# Designing a minibinder for a BlaI/MecI/CopY regulator

The target is a BlaI/MecI/CopY family transcriptional regulator from Ruminococcus.

Target sequence: MKKIKLSNREAEVMVVLWNSDKPLAATDIPAINPELSVNTVQAALKNLLKKSYIKVADIIYHGTVLTRSYEPLLTHEDYINSQLEDTVLTPYGYAASLVKNEENENMLNELEQIIKEQKKKLKKR

Starting binder sequence: SKELKRRIKILEAVIKFAEENIDKLKNLEGIAKKVYKGKKDKEKAIKKIKQAEKKIKEFIKLIEKVIKKIEKILKSQ

In silico complex, binder last:
């Protein structure tokens, strides 16, 4: 699965959609979260559609203008779990790359010692 | 010497990156509190997020110990 990414504004829109029991039109979202302007919401919805995190649920008339309603495809569970995995693993990957490129044996021995001491401290078998 | 000082700077960047990830987890906790409607599901999600934060804090402490060991080597030279 692709890495799940939401900008701050996209996350605010998704929170509104996730909490809604029904699909919402773009104008419904500022009514629920007044800190979001209609322009901000429209830009976020465009990007969320492009990413396939939402879909158009319905196209209905609002007066004489066709209006889209949106519902989430990305669930809050999938988002939370993806962010947990990404946030925990990335610093360890960076540290692992640092260890792989270390050529000083004394430094590698010191790193090994620190890791062994930490494992012993954490494990009470 | 110059290589050991460079390694300290890299490790400090790792700590800064890990601290940014702690901030991301705090934001994620705020989102989870808003979007999980069942009390049990919400508590589960928050517990996972706090456990992730704890793991990153322990990682930072390990990196800080490495920096201190390098600093001792620099002072003994």
């Amino acid at each position: 699965m692709k890495k799940i990414k939401l900008s701050n504004r996209e996350a605010e829109v998704m929170v509104v959609l996730w909490n809604s029991d029904k699909p919402l039109a773009a104008t419904d979202i500022p009514a629920i979260n007044p800190e979001l302007s209609v322009n901000t919401v429209q830009a976020a919805l465009k990007n969320l559609l492009k990413k396939s995190y939402i879909k158009v649920a319905d196209i209905i008339y609002h007066g004489t203008v066709l209006t889209r309603s949106y519902e989430p495809l990305l669930t809050h569970e999938d988002y939370i779990n993806s962010q947990l995995e990404d946030t925990v693993l990335t610093p360890y990957g960076y540290a692992a790359s640092l260890v792989k490129n270390e050529e000083n044996e004394n430094m590698l021995n010191e790193l090994e010692q620190i890791i062994k001491e930490q494992k012993k401290k954490l494990k009470k078998r | 010497s110059k290589e050991l000082k460079r390694r300290i700077k890299i490790l400090e960047a790792v700590i800064k990156f890990a601290e940014e990830n702690i901030d991301k987890l705090k934001n994620l906790e705020g989102i989870a509190k808003k979007v999980y409607k069942g009390k049990k599901d919400k508590e589960k999600a928050i517990k996972k997020i706090k456990q992730a934060e704890k793991k990153i804090k322990e990682f930072i402490k390990l990196i800080e110990k490495v920096i201190k060991k390098i600093e001792k080597i620099l002072k003994s030279q």

All structures and binding outcomes described here come from computation rather than experiment.

## Around the target's I80 and L84

Problem: The starting binder is the template, the design to edit and compare against until a candidate improves on it. Its N21 hydrogen-bonds to the backbone of target T87, L28 sits among target Y79, I80, Q83 and L84, K48 touches target L84, and L62 meets target I114. What does N21V/L28Y/K48F/L62Y do?

Solution: This candidate is expected to be a much weaker binder, and it cannot be placed reliably on the target. The new aromatic rings may crowd the interface, but no single substitution can be blamed.

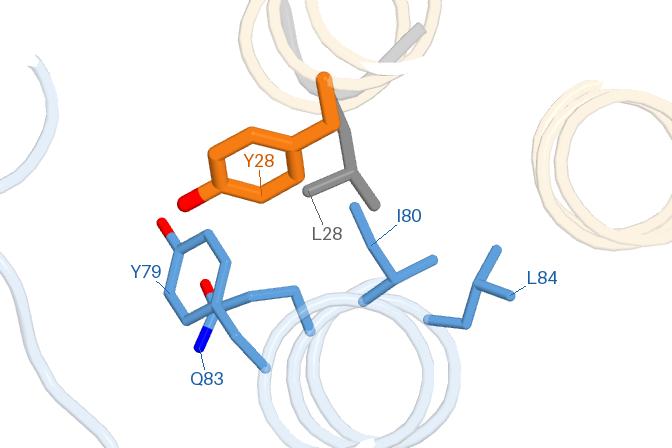
L28Y laid onto the earlier pose, with the old side chain gray, the new one orange and target Y79, I80, Q83 and L84 blue. In every panel, a dashed line is a polar contact in that particular model; the text follows the consensus of the predictions, so the two can differ.

Problem: Binder V35, at the end of helix 1, rests against target V15, W18 and H76. How does V35Q fare?

Solution: It is predicted to destabilize the complex severely, leaving no dependable binding geometry. A longer, polar side chain probably suits this largely hydrophobic patch poorly.

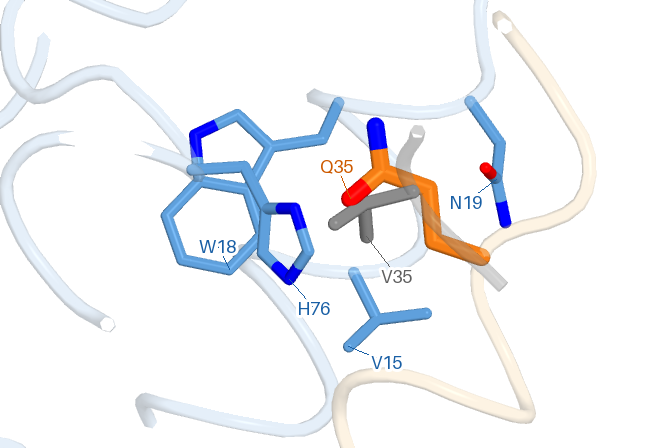
V35Q beside target V15, W18, N19 and H76.

Problem: What about L28I/A32L/K37H/K69N? Besides L28, this replaces A32, which grazes target I80; K37, which touches target N19 and pairs with D21; and K69, which pairs with target E110 and touches I114.

Solution: A far weaker binder is expected, with an uncertain position on the target. Crowding near target I80 and lost salt bridges are both plausible causes.

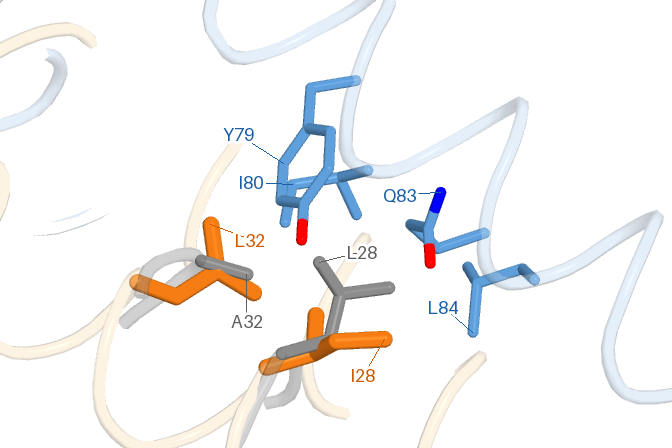
L28I/A32L with target Y79, I80, Q83 and L84.

Problem: Binder F17 lies on target T90 and P91, and I31 brushes target V15, W18, Y79 and I80. Binder K34 contacts target V15 and N19, while V66 meets target L111 and I114. What follows from F17H/I31Y/K34W/V66I?

Solution: Together these are predicted to destabilize the complex greatly. No trustworthy arrangement emerges, so overfilling near target V15 and making position 17 more polar remain only possible explanations.

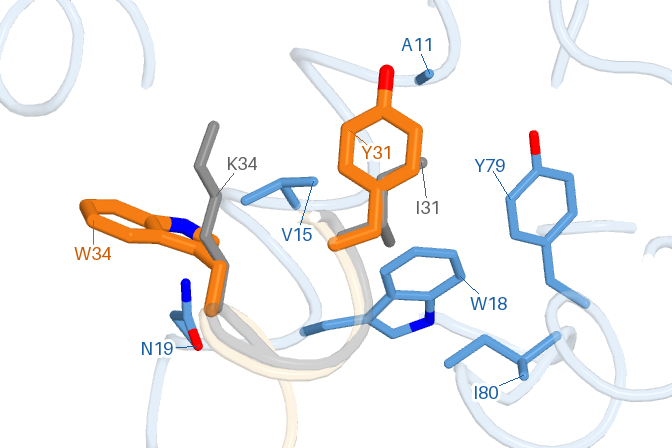
I31Y/K34W near target V15, W18, N19, Y79 and I80.

Problem: What does L28F do alone, replacing the leucine nestled among target Y79, I80, Q83 and L84?

Solution: The candidate is expected to be a much weaker binder, and its placement is unresolved. Both side chains are hydrophobic, which suggests that this site is selective about size and shape. The starting binder remains the template.

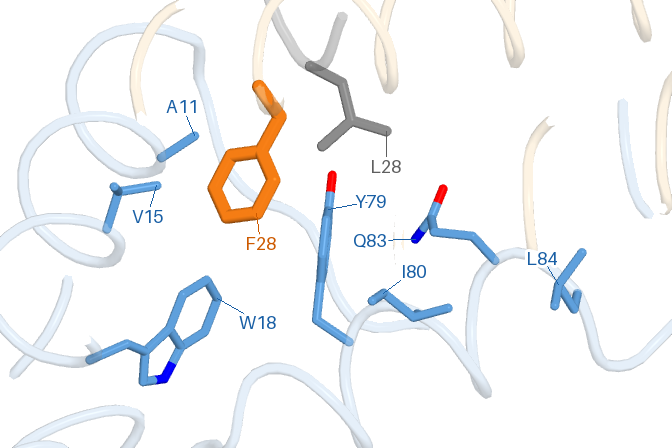
L28F among target V15, W18, Y79, I80, Q83 and L84.

## The charged side chains of binder helix 2

Problem: Binder K69 forms a salt bridge with target E110 and leans on I114. What happens when K69E reverses its charge?

Solution: Predicted stability is essentially unchanged, so the template stays. The glutamate makes no lasting contact with the target. The original salt bridge may contribute little, as is common when water competes for both charges.

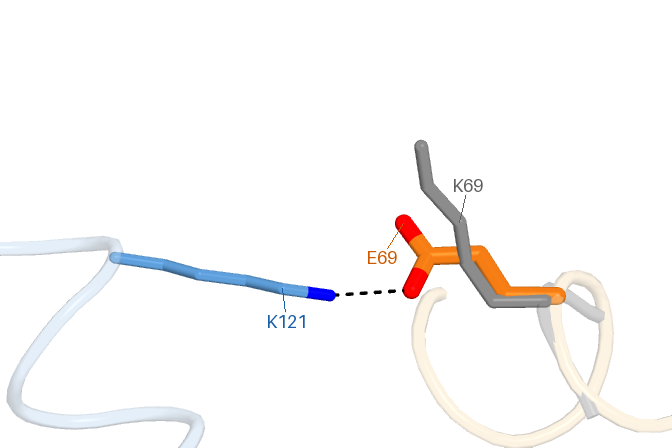
K69E and target K121, with the old binder laid onto the new pose.

Problem: Binder K65 touches target I114 and lies near another positive charge, target K121. What is the effect of K65E?

Solution: It is expected to be neither a stronger nor a weaker binder, and is not kept. The like-charge pairing is gone, but E65 finds no steady partner. Any relief from repulsion may be offset by lost packing.

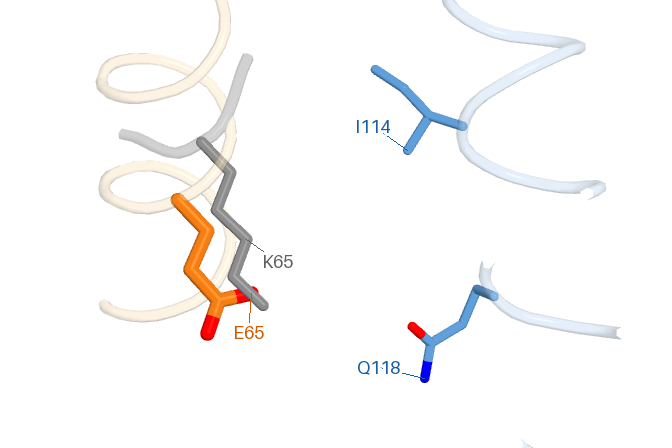
K65E beside target I114 and Q118.

Problem: Binder E58 has no consistent contact with the target. How does E58Y compare?

Solution: The complex is predicted to be about as stable as before, and the template keeps E58. Tyrosine also fails to engage, while binder L62 loses its contact with target I114. A larger side chain probably offers little without a surface to rest on.

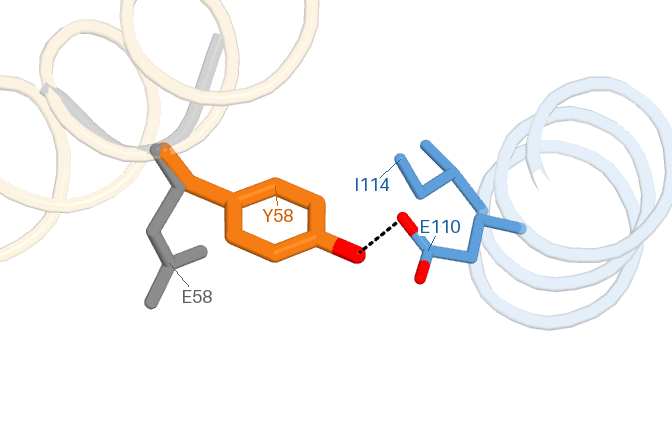
E58Y with target E110 and I114, the old binder superimposed on the new pose.

Problem: Binder K55 hydrogen-bonds through its backbone to target Y92. What does K55D do?

Solution: It is predicted to stabilize the complex, and this candidate becomes the template. D55 forms a salt bridge with target R125, so matching that positive charge is the likely reason.

Packing changes elsewhere too. Binder R7, L11 and V14 gain contacts with target N104, L111 and A95, respectively, while binder L28, I49 and F59 lose theirs with target Y79, L84 and A95.

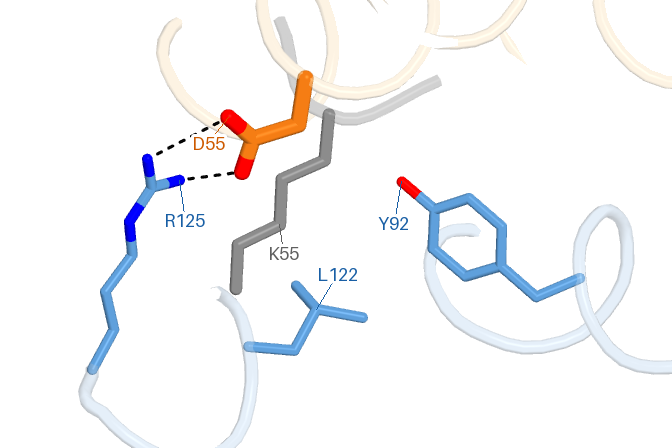
K55D with target Y92, L122 and R125.

## Around the target's P91 and I114

Problem: In the K55D template, N21 hydrogen-bonds to target T90 and the backbone of T87, and touches T87 and P91. How does N21Q, one carbon longer, fare?

Solution: A comparable binder is expected, and N21 stays. Glutamine retains only the contact with target P91, suggesting that those hydrogen bonds are dispensable here.

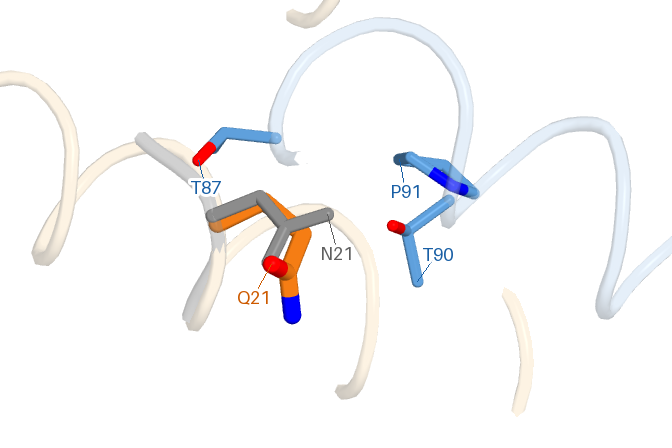
N21Q beside target T87, T90 and P91.

Problem: Binder V66 now only skims target M107, E110 and I114. What comes of V66I?

Solution: The substitution is predicted to leave stability about the same and is not adopted. Isoleucine settles against target L111 and I114, but the closer packing brings no evident benefit.

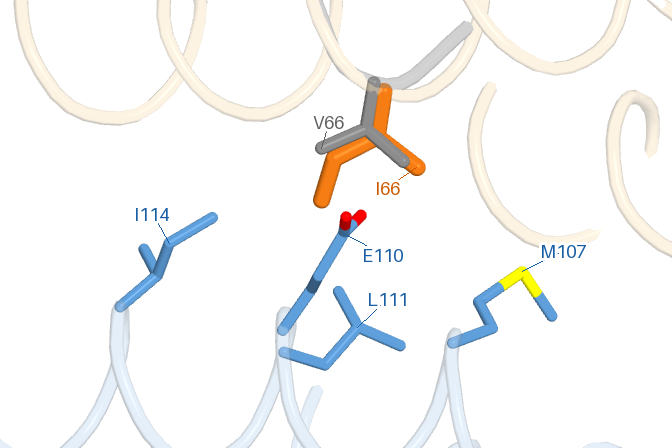
V66I among target M107, E110, L111 and I114.

Problem: Binder A18 grazes target P91, and I56 lightly touches target T87, V88 and P91. Binder K48 rests on target L84, and L62 on target I114 and Q118. What does A18T/K48R/I56L/L62A do?

Solution: This candidate is expected to be a stronger binder, so all four substitutions join K55D in the template. T18 presses against target P91, and L56 against target V88, P91 and Y92. R48 adds a hydrogen bond to target N81 while still touching L84, and A62 keeps contact with target I114.

A closer fit around the proline and the new hydrogen bond may both help, although the individual contributions cannot be separated.

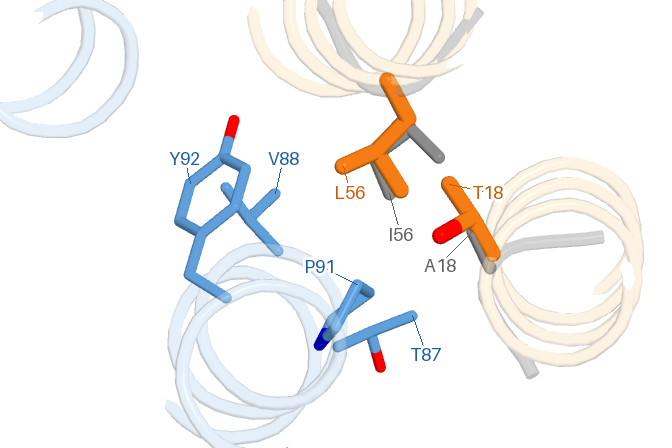
I56L/A18T with target T87, V88, P91 and Y92.

## Facing the target's C-terminal region

Problem: Binder D55 pairs with target R125. What happens with D55E, which lengthens the side chain and keeps its charge?

Solution: It is predicted to destabilize the complex. E55 loses the salt bridge and merely brushes target L122. Negative charge alone seems insufficient, and aspartate's shorter reach probably positions it better.

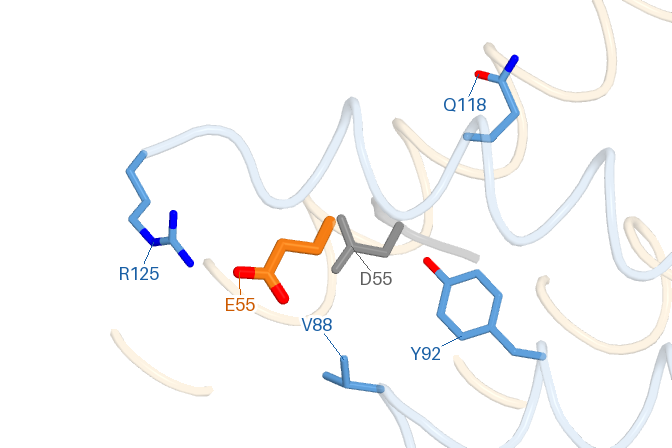
D55E near target V88, Y92, Q118 and R125.

Problem: In this template, V66 lies against target E110. How does V66L compare?

Solution: Expected binding is about equal, so valine stays. Leucine adds a contact with target L111, while binder N21 loses its hydrogen bond to the backbone of target T87. As with isoleucine, extra hydrophobic contact here appears tolerated but unrewarded.

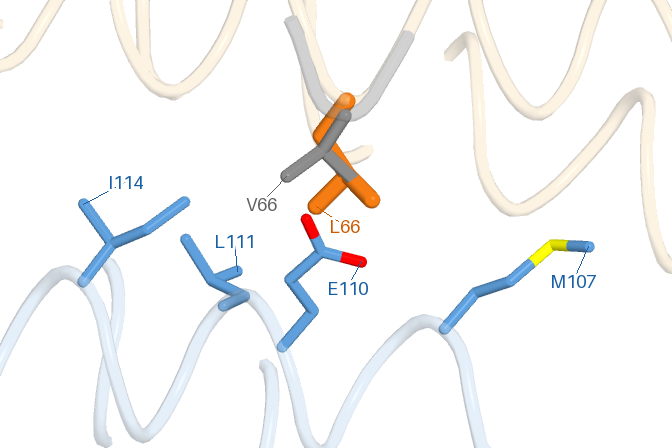
V66L beside target M107, E110, L111 and I114.

Problem: What does D55P do in place of the aspartate that pairs with target R125?

Solution: A weaker binder is expected. Proline contacts target L89 and T90, and the binder shifts. Its F17 gains target L98 and its T18 hydrogen-bonds to target Y94, but binder R6, I10 and V14 lose target E102, L98 and A95, respectively. The missing salt bridge is a likely cause, perhaps compounded by proline's tendency to distort helices.

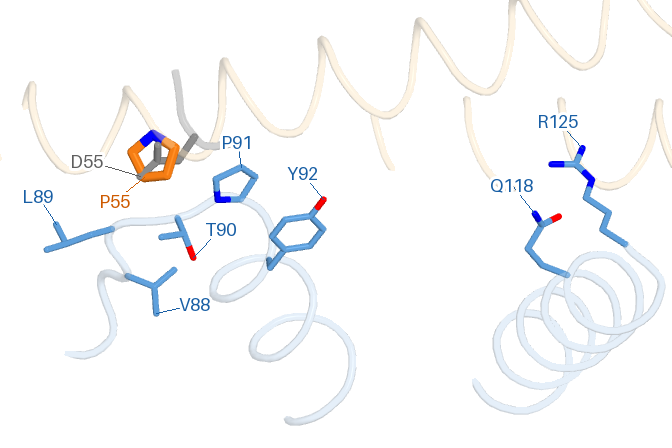
D55P with target L89, T90, P91, Y92 and R125.

## Along binder helix 1

Problem: Binder R7 touches target N104 and M107, K24 touches target T87, V35 sits on target V15, W18 and H76, and D55 pairs with target R125. What is the result of R7K/K24S/V35L/D55P?

Solution: The set is predicted to destabilize the complex severely. L35 keeps valine's partners, but K7, S24 and P55 hold no steady contacts. The binder moves, with its R6 switching from target E102 to E110 and its I10 from target L98 to M107 and E110. D55P alone costs less, so the other substitutions probably add to the damage.

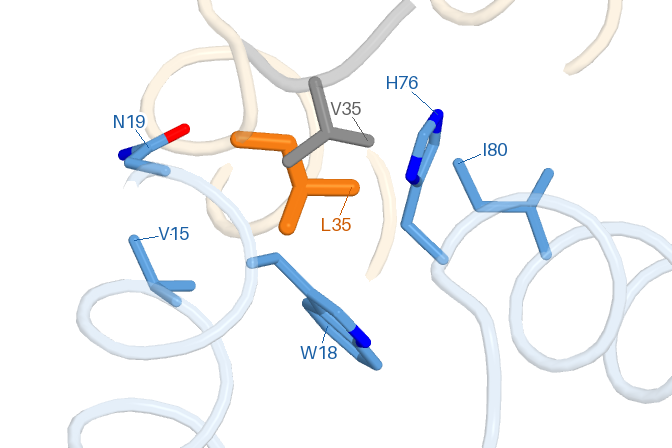
V35L among target V15, W18, N19, H76 and I80.

Problem: Binder A13 just reaches target Y94. What does adding a hydroxyl through A13S do?

Solution: No clear change in stability is predicted, and A13 remains. Serine hydrogen-bonds to target Y94, but that bond may only replace ones both groups would otherwise make with water.

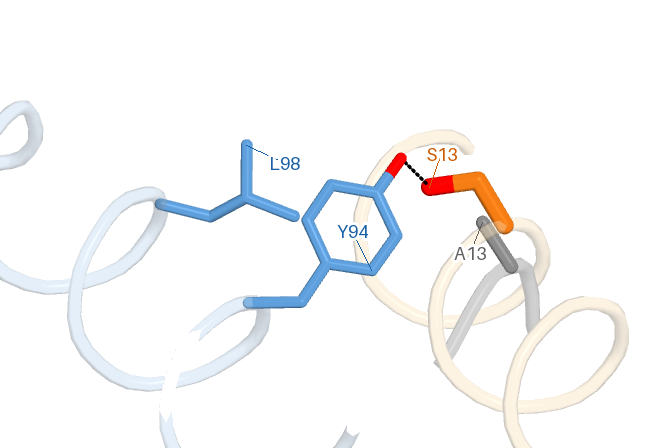
A13S beside target Y94 and L98.

Problem: Binder N21 hydrogen-bonds to the backbone of target T87 and touches T87 and P91. How does N21F fare?

Solution: This is expected to be a far weaker binder. F21 still touches target T87, but the binder is displaced. Its L28 gains target Y79, while its R6, I10 and V14 lose target E102, L98 and A95. Since glutamine gives up the hydrogen bond without penalty, the bulky, nonpolar ring is the likelier problem.

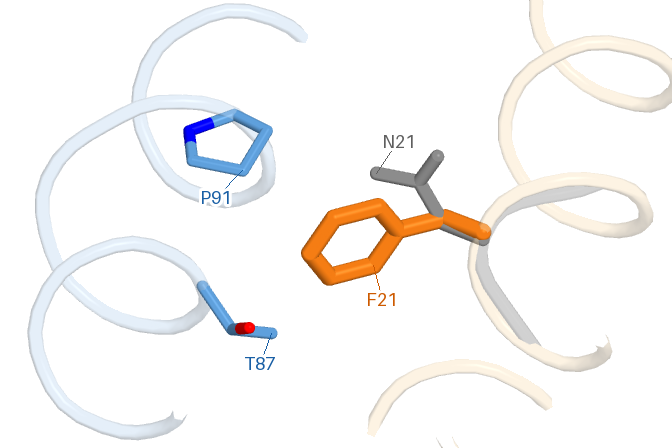
N21F with target T87 and P91, the old binder overlaid on the new pose.

Problem: Binder L28 now contacts target I80, Q83 and L84. What does L28F do in the current template?

Solution: It is again predicted to destabilize the complex greatly, with no credible docked arrangement. Seeing this in two backgrounds strengthens the inference that the ring does not fit.

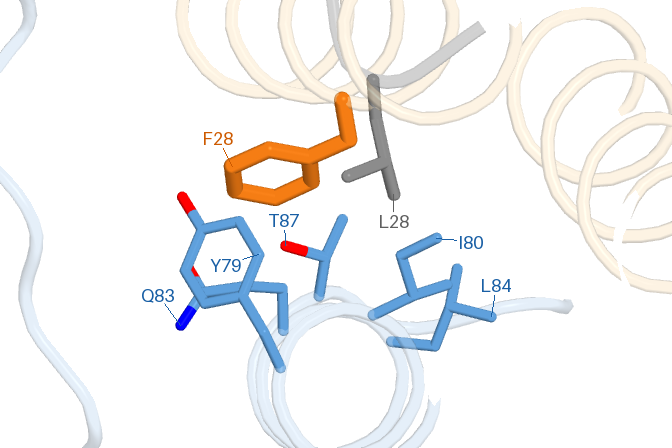
L28F near target Y79, I80, Q83, L84 and T87.

## What the target wants from a binder

The best design carries A18T/K48R/K55D/I56L/L62A. It is expected to be a much stronger binder than the starting design, and its interface is modelled with confidence.

Final binder sequence: SKELKRRIKILEAVIKFTEENIDKLKNLEGIAKKVYKGKKDKEKAIKRIKQAEKDLKEFIKAIEKVIKKIEKILKSQ

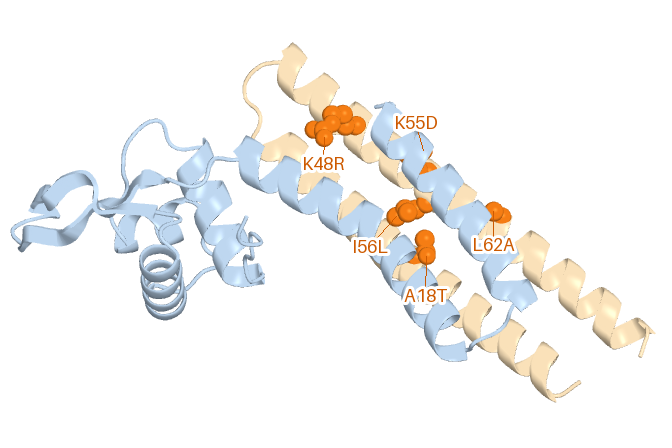
The final complex, with the target pale blue, the binder pale orange and the side chains that differ from the start as orange spheres.

The predictions favor keeping aliphatic side chains at two sensitive binder positions: leucine at 28, against target I80, Q83 and L84, and valine at 35, against target V15, W18 and H76. At binder position 55 they favor aspartate, paired with target R125, over lysine, glutamate or proline. Position 21 accepts either asparagine or glutamine.

Binder T18, R48, L56 and A62 are favored as a group, bringing closer packing around target P91 and a hydrogen bond to target N81. Binder position 66 accepts valine, isoleucine or leucine, and the single substitutions tried at 13, 58, 65 and 69 make little predicted difference.

The predictions argue most strongly against phenylalanine at binder positions 21 and 28 and glutamine at 35. At these sites they favor side chains that match both the shape and the polarity of the target's surface.